Designing a minibinder against an Enterococcus HTH merR-type domain-containing protein

Target sequence: MFSTLRKWLESDELRIGISELSKMSQTSPRQLRYWEEKGYITSINSDSSGHRSYRLQAVVTVEMIKYYLDQGFTLTKAAEKAQDRLTKVQHIRTVFSKFIKDSEVIDDRYVLFTIGKFEEKNERLLIVHDLKKDTLDYHVIVGCDPIDYAAYCTKKT

Starting binder sequence: MLSFSFSDAIKFVKKNAGSSLLKHLFKHHDKRLKRELKKAEKNGEDTTVVYEEKNSEFEELLKELAFLMMLLFGRRERERER

Predicted complex (target, then binder):
């Protein structure tokens, strides 16, 4: 599910110079170099040509640090919180990549997805998100037959 | 877990990461696409298929990026938009 994004986040082909990163994030080049020195972000090829460049993931990291700085945390705390959040999102992405087997959107209102079969039990978890009511419903589906997603969409107006 | 149309993914990424990131991504995609089309011509491959395949990959990237940003910032950004 996030395989294309992961390739680009980690790619050395997509390079963002320190001036571009500075403009994108509204964070001075001096601050970015300091954050790199502290280990909060990592550059590419910093030792080969003298030019600092960054992967796409560095943009995400810088924006998350700024998010916590804007909430009033110190830089050290903001960086800690940013790393914790990014790590948790990576775990969530890994789990989704392993278990989500199918998804459907019905009537621009119901988002349904199926978490894969649990080992030996041949059970699937169907999750239904009603976008209008902002509710989640859960159903255990036994077997491998195609799921009639429309049967799980309940209109309660 | 919201699904994004390509147009909605572009708007969401622009709002949360700014137009500079989008410009950089489109520029990189354009360079990559030109390189792959030249390879296809050299190999006698159907360039229309390569063109569609690479654009579909880029579209998926932007949808995935929009979803990542929603996970990182989405609740607060959506509340502000309302």
């Amino acid at each position: 599910m996030f395989s294309t994004l992961r390739k680009w986040l980690e790619s050395d082909e997509l390079r963002i110079g320190i001036s571009e990163l500075s403009k994108m994030s509204q964070t001075s080049p001096r601050q970015l170099r300091y954050w790199e020195e502290k280990g909060y972000i990592t550059s590419i090829n910093s030792d080969s040509s003298g030019h600092r460049s960054y992967r796409l993931q560095a943009v995400v990291t810088v924006e998350m640090i700024k998010y916590y700085l804007d909430q009033g945390f110190t830089l050290t705390k903001a960086a800690e919180k940013a790393q914790d959040r990014l790590t948790k999102v990576q775990h969530i992405r890994t789990v989704f990549s392993k278990f989500i087997k199918d998804s459907e959107v019905i009537d621009d209102r119901y988002v349904l997805f199926t978490i894969g079969k649990f080992e030996e039990k041949n059970e699937r978890l169907l999750i239904v998100h009603d976008l209008k009511k902002d509710t989640l419903d859960y159903h255990v589906i036994v077997g491998c037959d195609p799921i009639d997603y429309a049967a799980y969409c309940t209109k309660k107006t | 877990m919201l699904s994004f149309s390509f147009s909605d993914a572009i708007k969401f990424v622009k709002k949360n990461a700014g137009s500079s990131l989008l410009k950089h991504l489109f520029k990189h995609h354009d360079k990559r696409l030109k390189r792959e089309l030249k390879k296809a011509e050299k190999n006698g491959e159907d360039t229309t298929v390569v063109y569609e395949e690479k654009n579909s990959e880029f579209e998926e990237l932007l949808k995935e990026l929009a979803f990542l940003m929603m996970l990182l910032f989405g609740r607060r950004e959506r509340e502000r938009e309302r």

All structures here are computed rather than measured, as is every verdict on whether a substitution strengthens binding, weakens it or leaves it alone.

1. The first mutant carries L21→F in helix 2 of the binder, where leucine rests against target M24 and L56. It is predicted to bind worse than the starting design, which remains the parent. The mutant cannot be placed reliably on the target, but a rigid ring may fit this hydrophobic spot less well than leucine does.

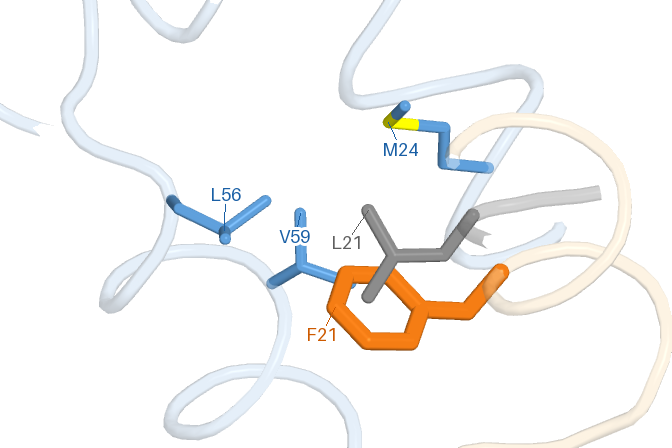
Binder L21→F beside target M24, L56 and V59, with the old side chain in gray, the new one in orange and target residues in blue. These views use one predicted model apiece and draw its polar contacts as dashes; the description keeps to bonds found in a majority of the models.

2. L71→D and F73→L both alter helix 3. Binder L71 touches target V89 and makes a backbone hydrogen bond to R85, while binder F73 lies against target E63, M64 and Y67. The pair is predicted to bind worse, and its new contacts are uncertain. A charge beside a nonpolar surface and the loss of a broad ring could each be costly.

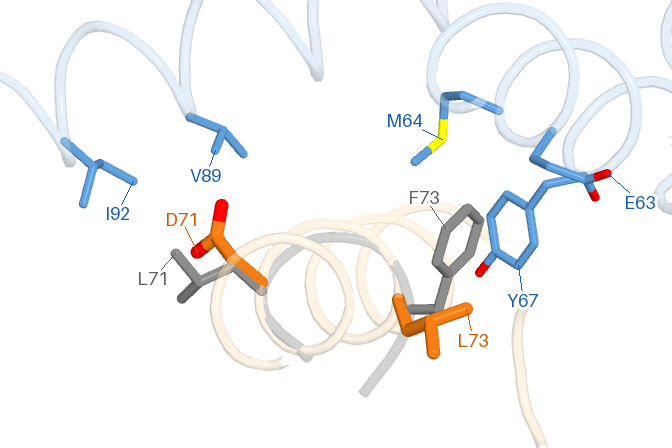
L71→D and F73→L, overlaid on the parent's pose, with target E63, M64, Y67, V89 and I92.

3. M1→V changes a binder loop residue with no lasting target contact, and L71→W replaces the leucine that meets target R85 and V89. This mutant is predicted to bind worse. No dependable pose emerges. Tryptophan may be too bulky here, though its effect cannot be separated from that of the valine.

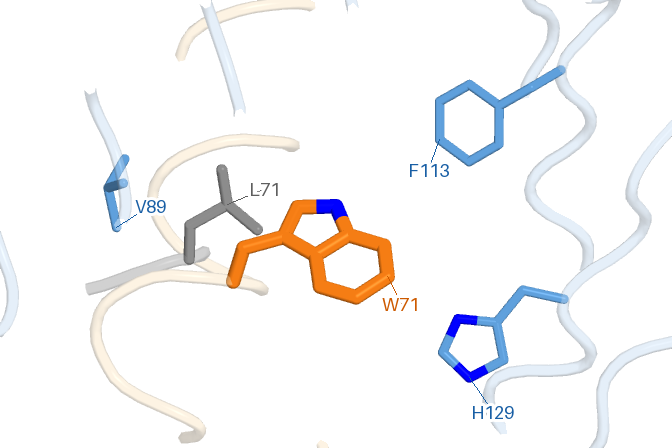
L71→W with target V89, F113 and H129.

4. In helix 3, L61→Y replaces a leucine nestled against target T4, L5 and W8. Predicted binding is worse, and the tyrosine's placement is unresolved. One possibility is that its hydroxyl sits poorly in this largely nonpolar patch, since burying a polar group without a hydrogen-bond partner costs energy.

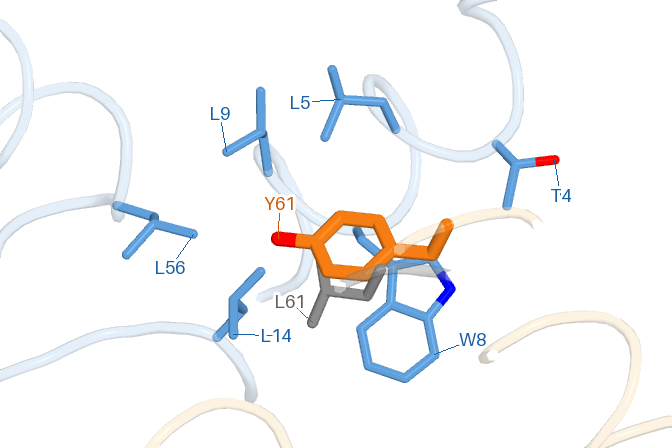
L61→Y among target T4, L5, W8, L9, L14 and L56.

5. S3→F lies in the binder's N-terminal loop, where serine only grazes target V105. The mutant is predicted to bind better and becomes the parent. The phenylalanine reaches target M1, I100, S103, V111 and F113, and elsewhere binder R80 gains a salt bridge to target E63. The ring probably helps by covering a mostly hydrophobic surface that a small, polar serine cannot use.

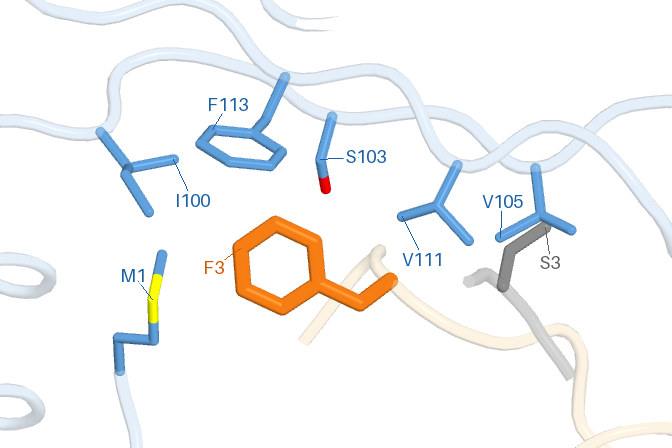
S3→F with target M1, I100, S103, V105, V111 and F113.

6. L2→V and R80→L alter loops at opposite ends of the binder. L2 brushes target D102 through V105, while binder R80 pairs with target E63 close to the like charge of K66. Together the substitutions are predicted to worsen binding. Leucine cannot form a salt bridge, but without a reliable pose the cause remains open.

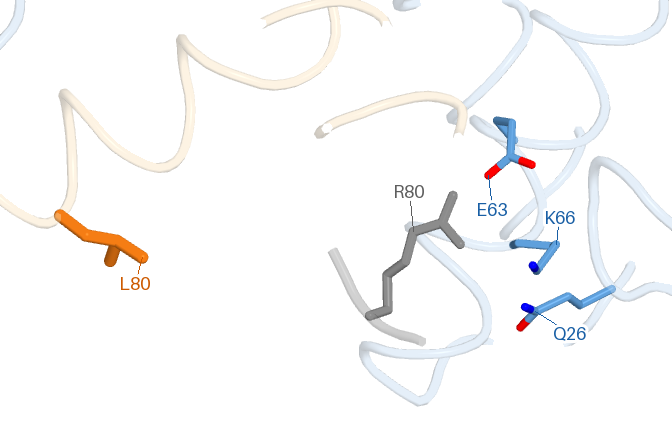
R80→L, overlaid on the parent's pose, near target Q26, E63 and K66.

7. L21→W puts tryptophan in place of the helix 2 leucine that contacts target M24 and L56. The result is predicted to bind worse than the parent, with no trustworthy placement. Both aromatic residues tried here lose to leucine, which suggests that the space suits a compact aliphatic side chain.

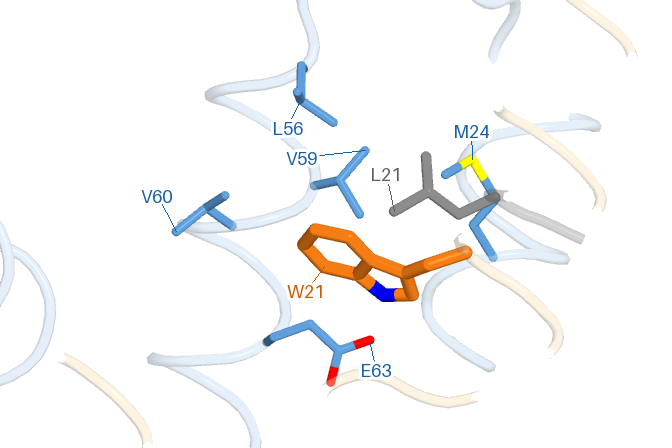
L21→W beside target M24, L56, V59, V60 and E63.

8. This mutant combines two loop substitutions, L2→F and E77→K. Binder L2 skims target D102 through V105, and binder E77 has no consistent partner. Predicted binding is about the same, so the parent is kept. The new phenylalanine just reaches target S103, and the lysine forms a salt bridge with target E63. Such a bridge may add little because water competes for both charges.

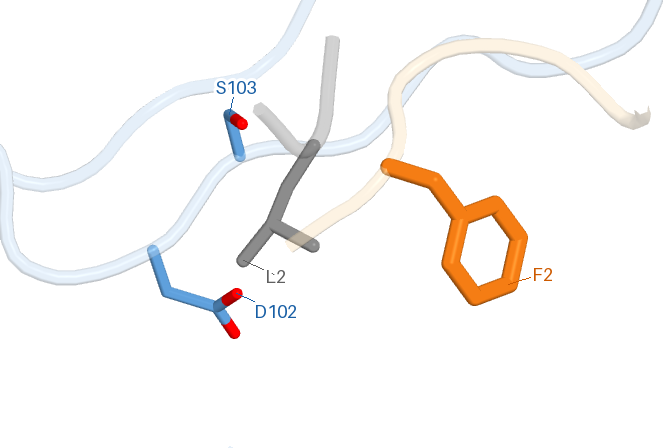
L2→F near target D102 and S103.

9. N16→K changes a helix 1 residue that makes no sustained contact with the target. The mutant is predicted to bind about as well as the parent and is not carried forward. The lysine lightly touches target E63, while binder R80 loses its salt bridge to that residue. The bridge therefore seems dispensable, at least in this setting.

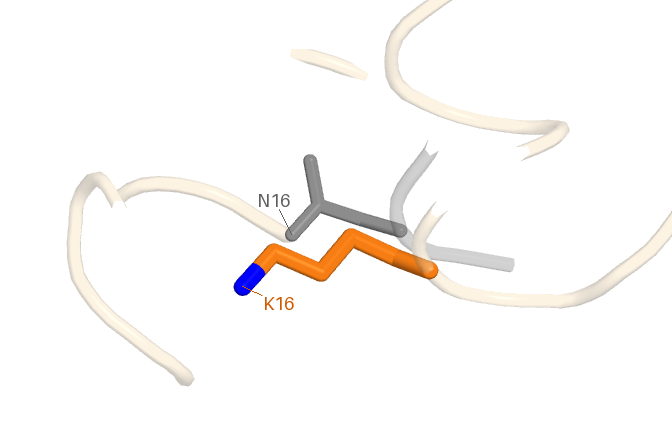
N16→K, with no target residue near enough to be drawn.

10. H28→K replaces a helix 2 histidine lying against target W8, E13 and L14, and L68→A replaces a helix 3 leucine touching target L5 and V60. This mutant is predicted to bind far worse, and its pose is uncertain. Lysine lacks histidine's flat ring, and alanine is probably too short to fill leucine's place. Either change, or both, could account for the drop.

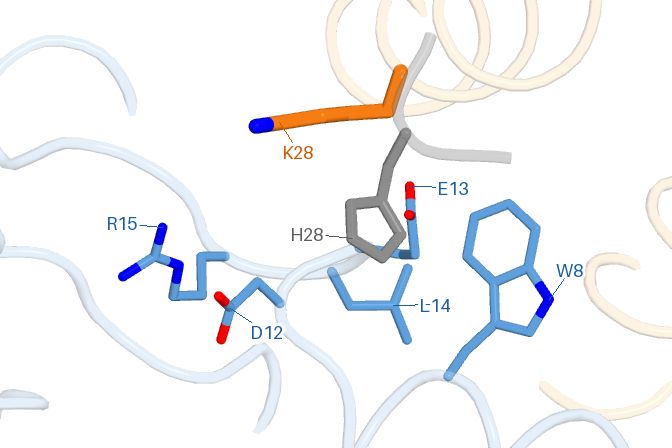
H28→K with target W8, D12, E13, L14 and R15.

11. E57→H in helix 3 comes with R82→Y at the binder's C terminus. The glutamate makes only glancing contact with target T4, as does the arginine with target S25 and Q26. Binding is predicted to be far worse. No reliable pose is found, and the parent's faint contacts do not explain so large an effect.

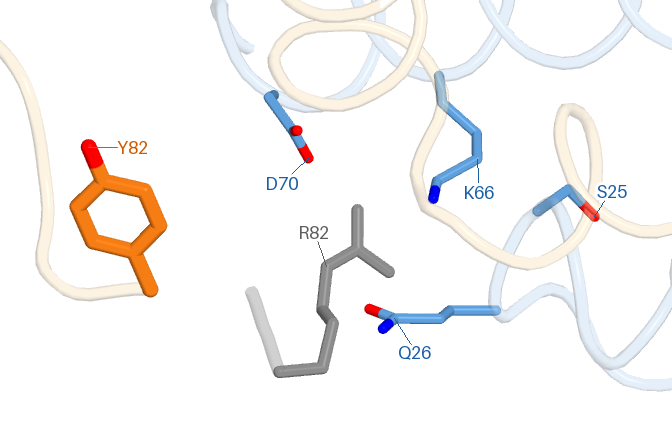
R82→Y, overlaid on the parent's pose, near target S25, Q26, K66 and D70.

12. H24→R and H28→N lie a turn apart in helix 2. Binder H24 rests on target I16 and M24 and hydrogen-bonds to E20 and the backbone of R15, while binder H28 meets target W8, E13 and L14. The double mutant is predicted to bind worse. Its contacts cannot be assigned, but compact rings that both pack and hydrogen-bond may suit this partly polar surface better than the replacements do.

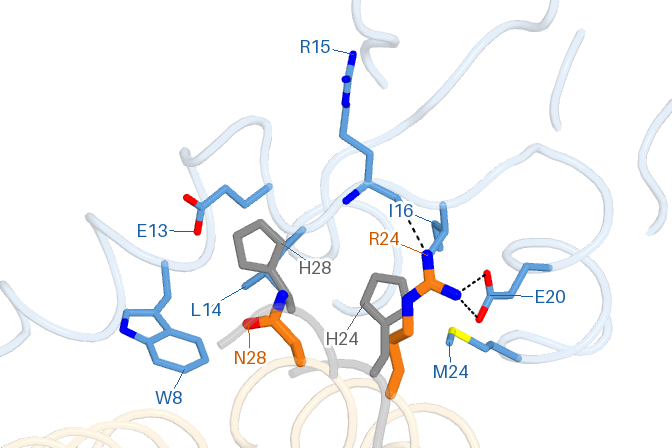
H24→R and H28→N with target W8, E13, L14, R15, I16, E20 and M24.

13. S20→R changes a helix 2 serine touching target M24, and L61→F changes the helix 3 leucine against target T4, L5 and W8. Predicted to bind better, this mutant becomes the parent. The arginine forms a salt bridge with target E20 and lies along K23 and M24, despite the like charge of K23. The phenylalanine contacts target L5, W8 and L56. Elsewhere, binder M1 picks up target I100, and binder L25 shifts from target W8 to L14. Binder H24 loses its hydrogen bond to target E20, and binder E64 its bond to the target T4 backbone. The new charge pair and the larger nonpolar ring may both contribute, but neither is tested alone.

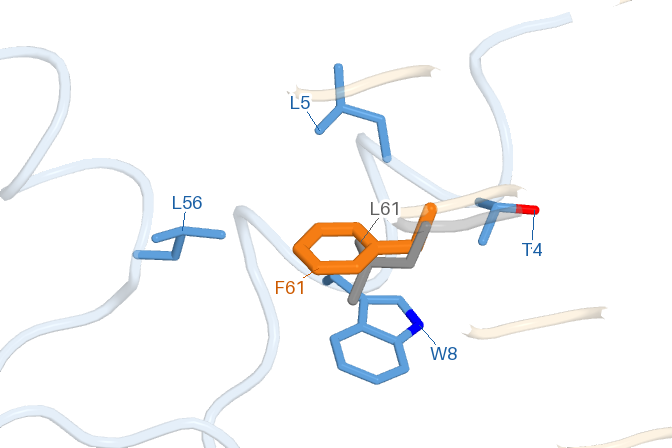
L61→F among target T4, L5, W8 and L56.

14. S5→V alters a binder loop residue without a stable contact, while F61→Y adds a hydroxyl to the ring against target L5, W8 and L56. The mutant is predicted to bind far worse and has no dependable pose. The valine may share responsibility, but mutant 4 also loses with tyrosine at binder position 61, suggesting that this patch accepts a ring and disfavors the hydroxyl.

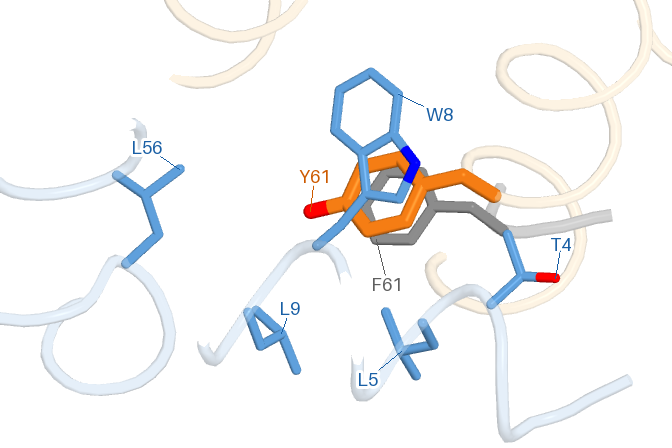
F61→Y with target T4, L5, W8, L9 and L56.

15. F3→H and R78→F both fall in loops. In the parent, F3 covers target I100, V111 and F113, whereas binder R78 has no regular partner. The prediction is for worse binding. The histidine lies against target E104 and makes a backbone hydrogen bond to S103, the new phenylalanine finds no lasting contact, and binder M1 loses target I100. A plausible reading is that the more polar ring gives up the hydrophobic patch, though an effect of R78→F is not excluded.

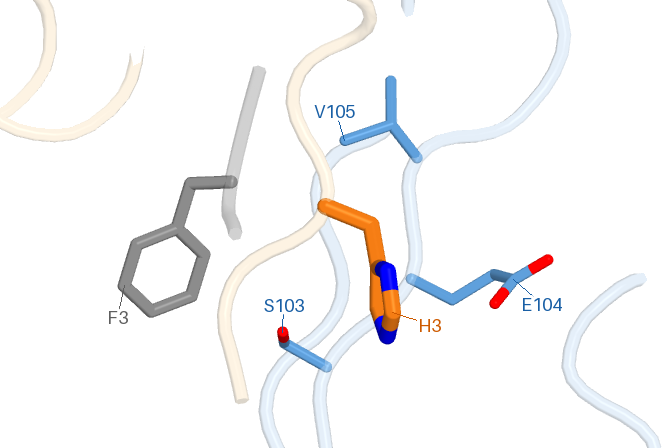
F3→H, with the parent overlaid on the mutant's pose, beside target S103, E104 and V105.

16. L2→F is now paired with L68→Y. In the parent, L2 makes a backbone hydrogen bond to target S103, and binder L68 touches target L5. This mutant is predicted to bind better, and both substitutions pass into the new parent. The tyrosine spans target L5, L9, V60, V89 and R93 and hydrogen-bonds to Q57. The phenylalanine merely grazes target H129, and binder L21 gains contact with target V59. The contacts point toward the tyrosine, whose ring fills space while its hydroxyl finds a partner, but no mutant isolates it.

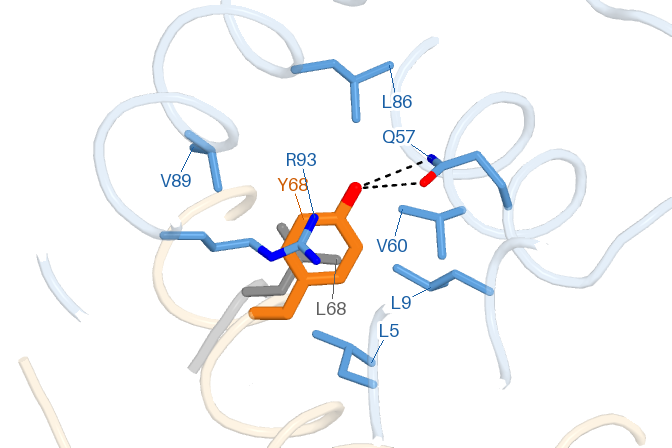
L68→Y among target L5, L9, Q57, V60, L86, V89 and R93.

17. L65→F replaces a helix 3 leucine that leans on target L5. The mutant is predicted to bind better and is kept. Phenylalanine retains the contact with target L5 and extends to L9, L56 and V60, while binder R20 adds packing against target E20. The larger ring probably fills hydrophobic space between the target's helices that leucine leaves open.

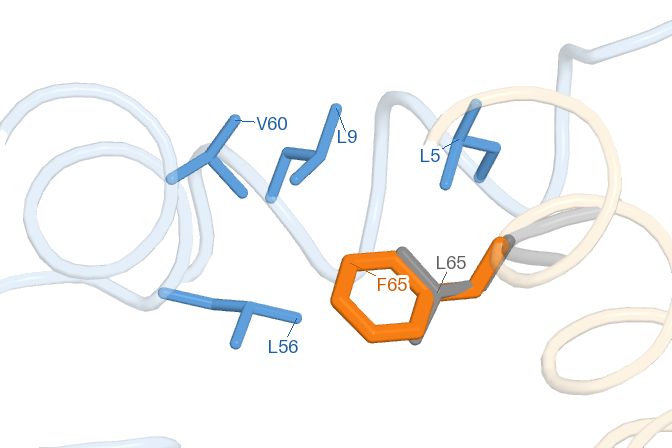
L65→F with target L5, L9, L56 and V60.

The best design overall is mutant 17, which carries L2→F, S3→F, S20→R, L61→F, L65→F and L68→Y. It is predicted to bind far better than the starting design, and its interface is modelled with confidence.

Final binder sequence: MFFFSFSDAIKFVKKNAGSRLLKHLFKHHDKRLKRELKKAEKNGEDTTVVYEEKNSEFEEFLKEFAFYMMLLFGRRERERER

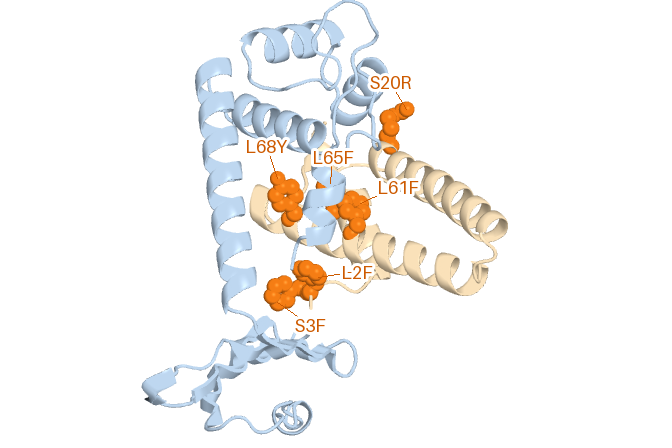
The whole final complex, with the target in pale blue, the binder in pale orange and side chains that differ from the start as orange spheres.

Against this target, the predictions favor aromatic side chains along binder helix 3, facing the hydrophobic surface around target L5, W8, L9, L56 and V60. Phenylalanine suits binder positions 61 and 65, and tyrosine suits 68, where it can hydrogen-bond to target Q57. Binder F58, F67, L71, L72 and F73 extend this nonpolar face, while binder E64 hydrogen-bonds to the target's N-terminal backbone. On helix 2, the favored set is leucine at 21, histidines at 24 and 28, and arginines at 20 and 35 opposite target E20 and E13. A phenylalanine at binder position 3 adds a hydrophobic contact near target V111.

The predictions argue against large aromatic rings at binder position 21 and tyrosine at 61. With less certainty, because the substitutions come in pairs, they also disfavor a polar ring at 3, a small residue at 68, and the replacements tried for binder H24, H28, L71 and F73. Adding lysines near target E63 brings no predicted gain.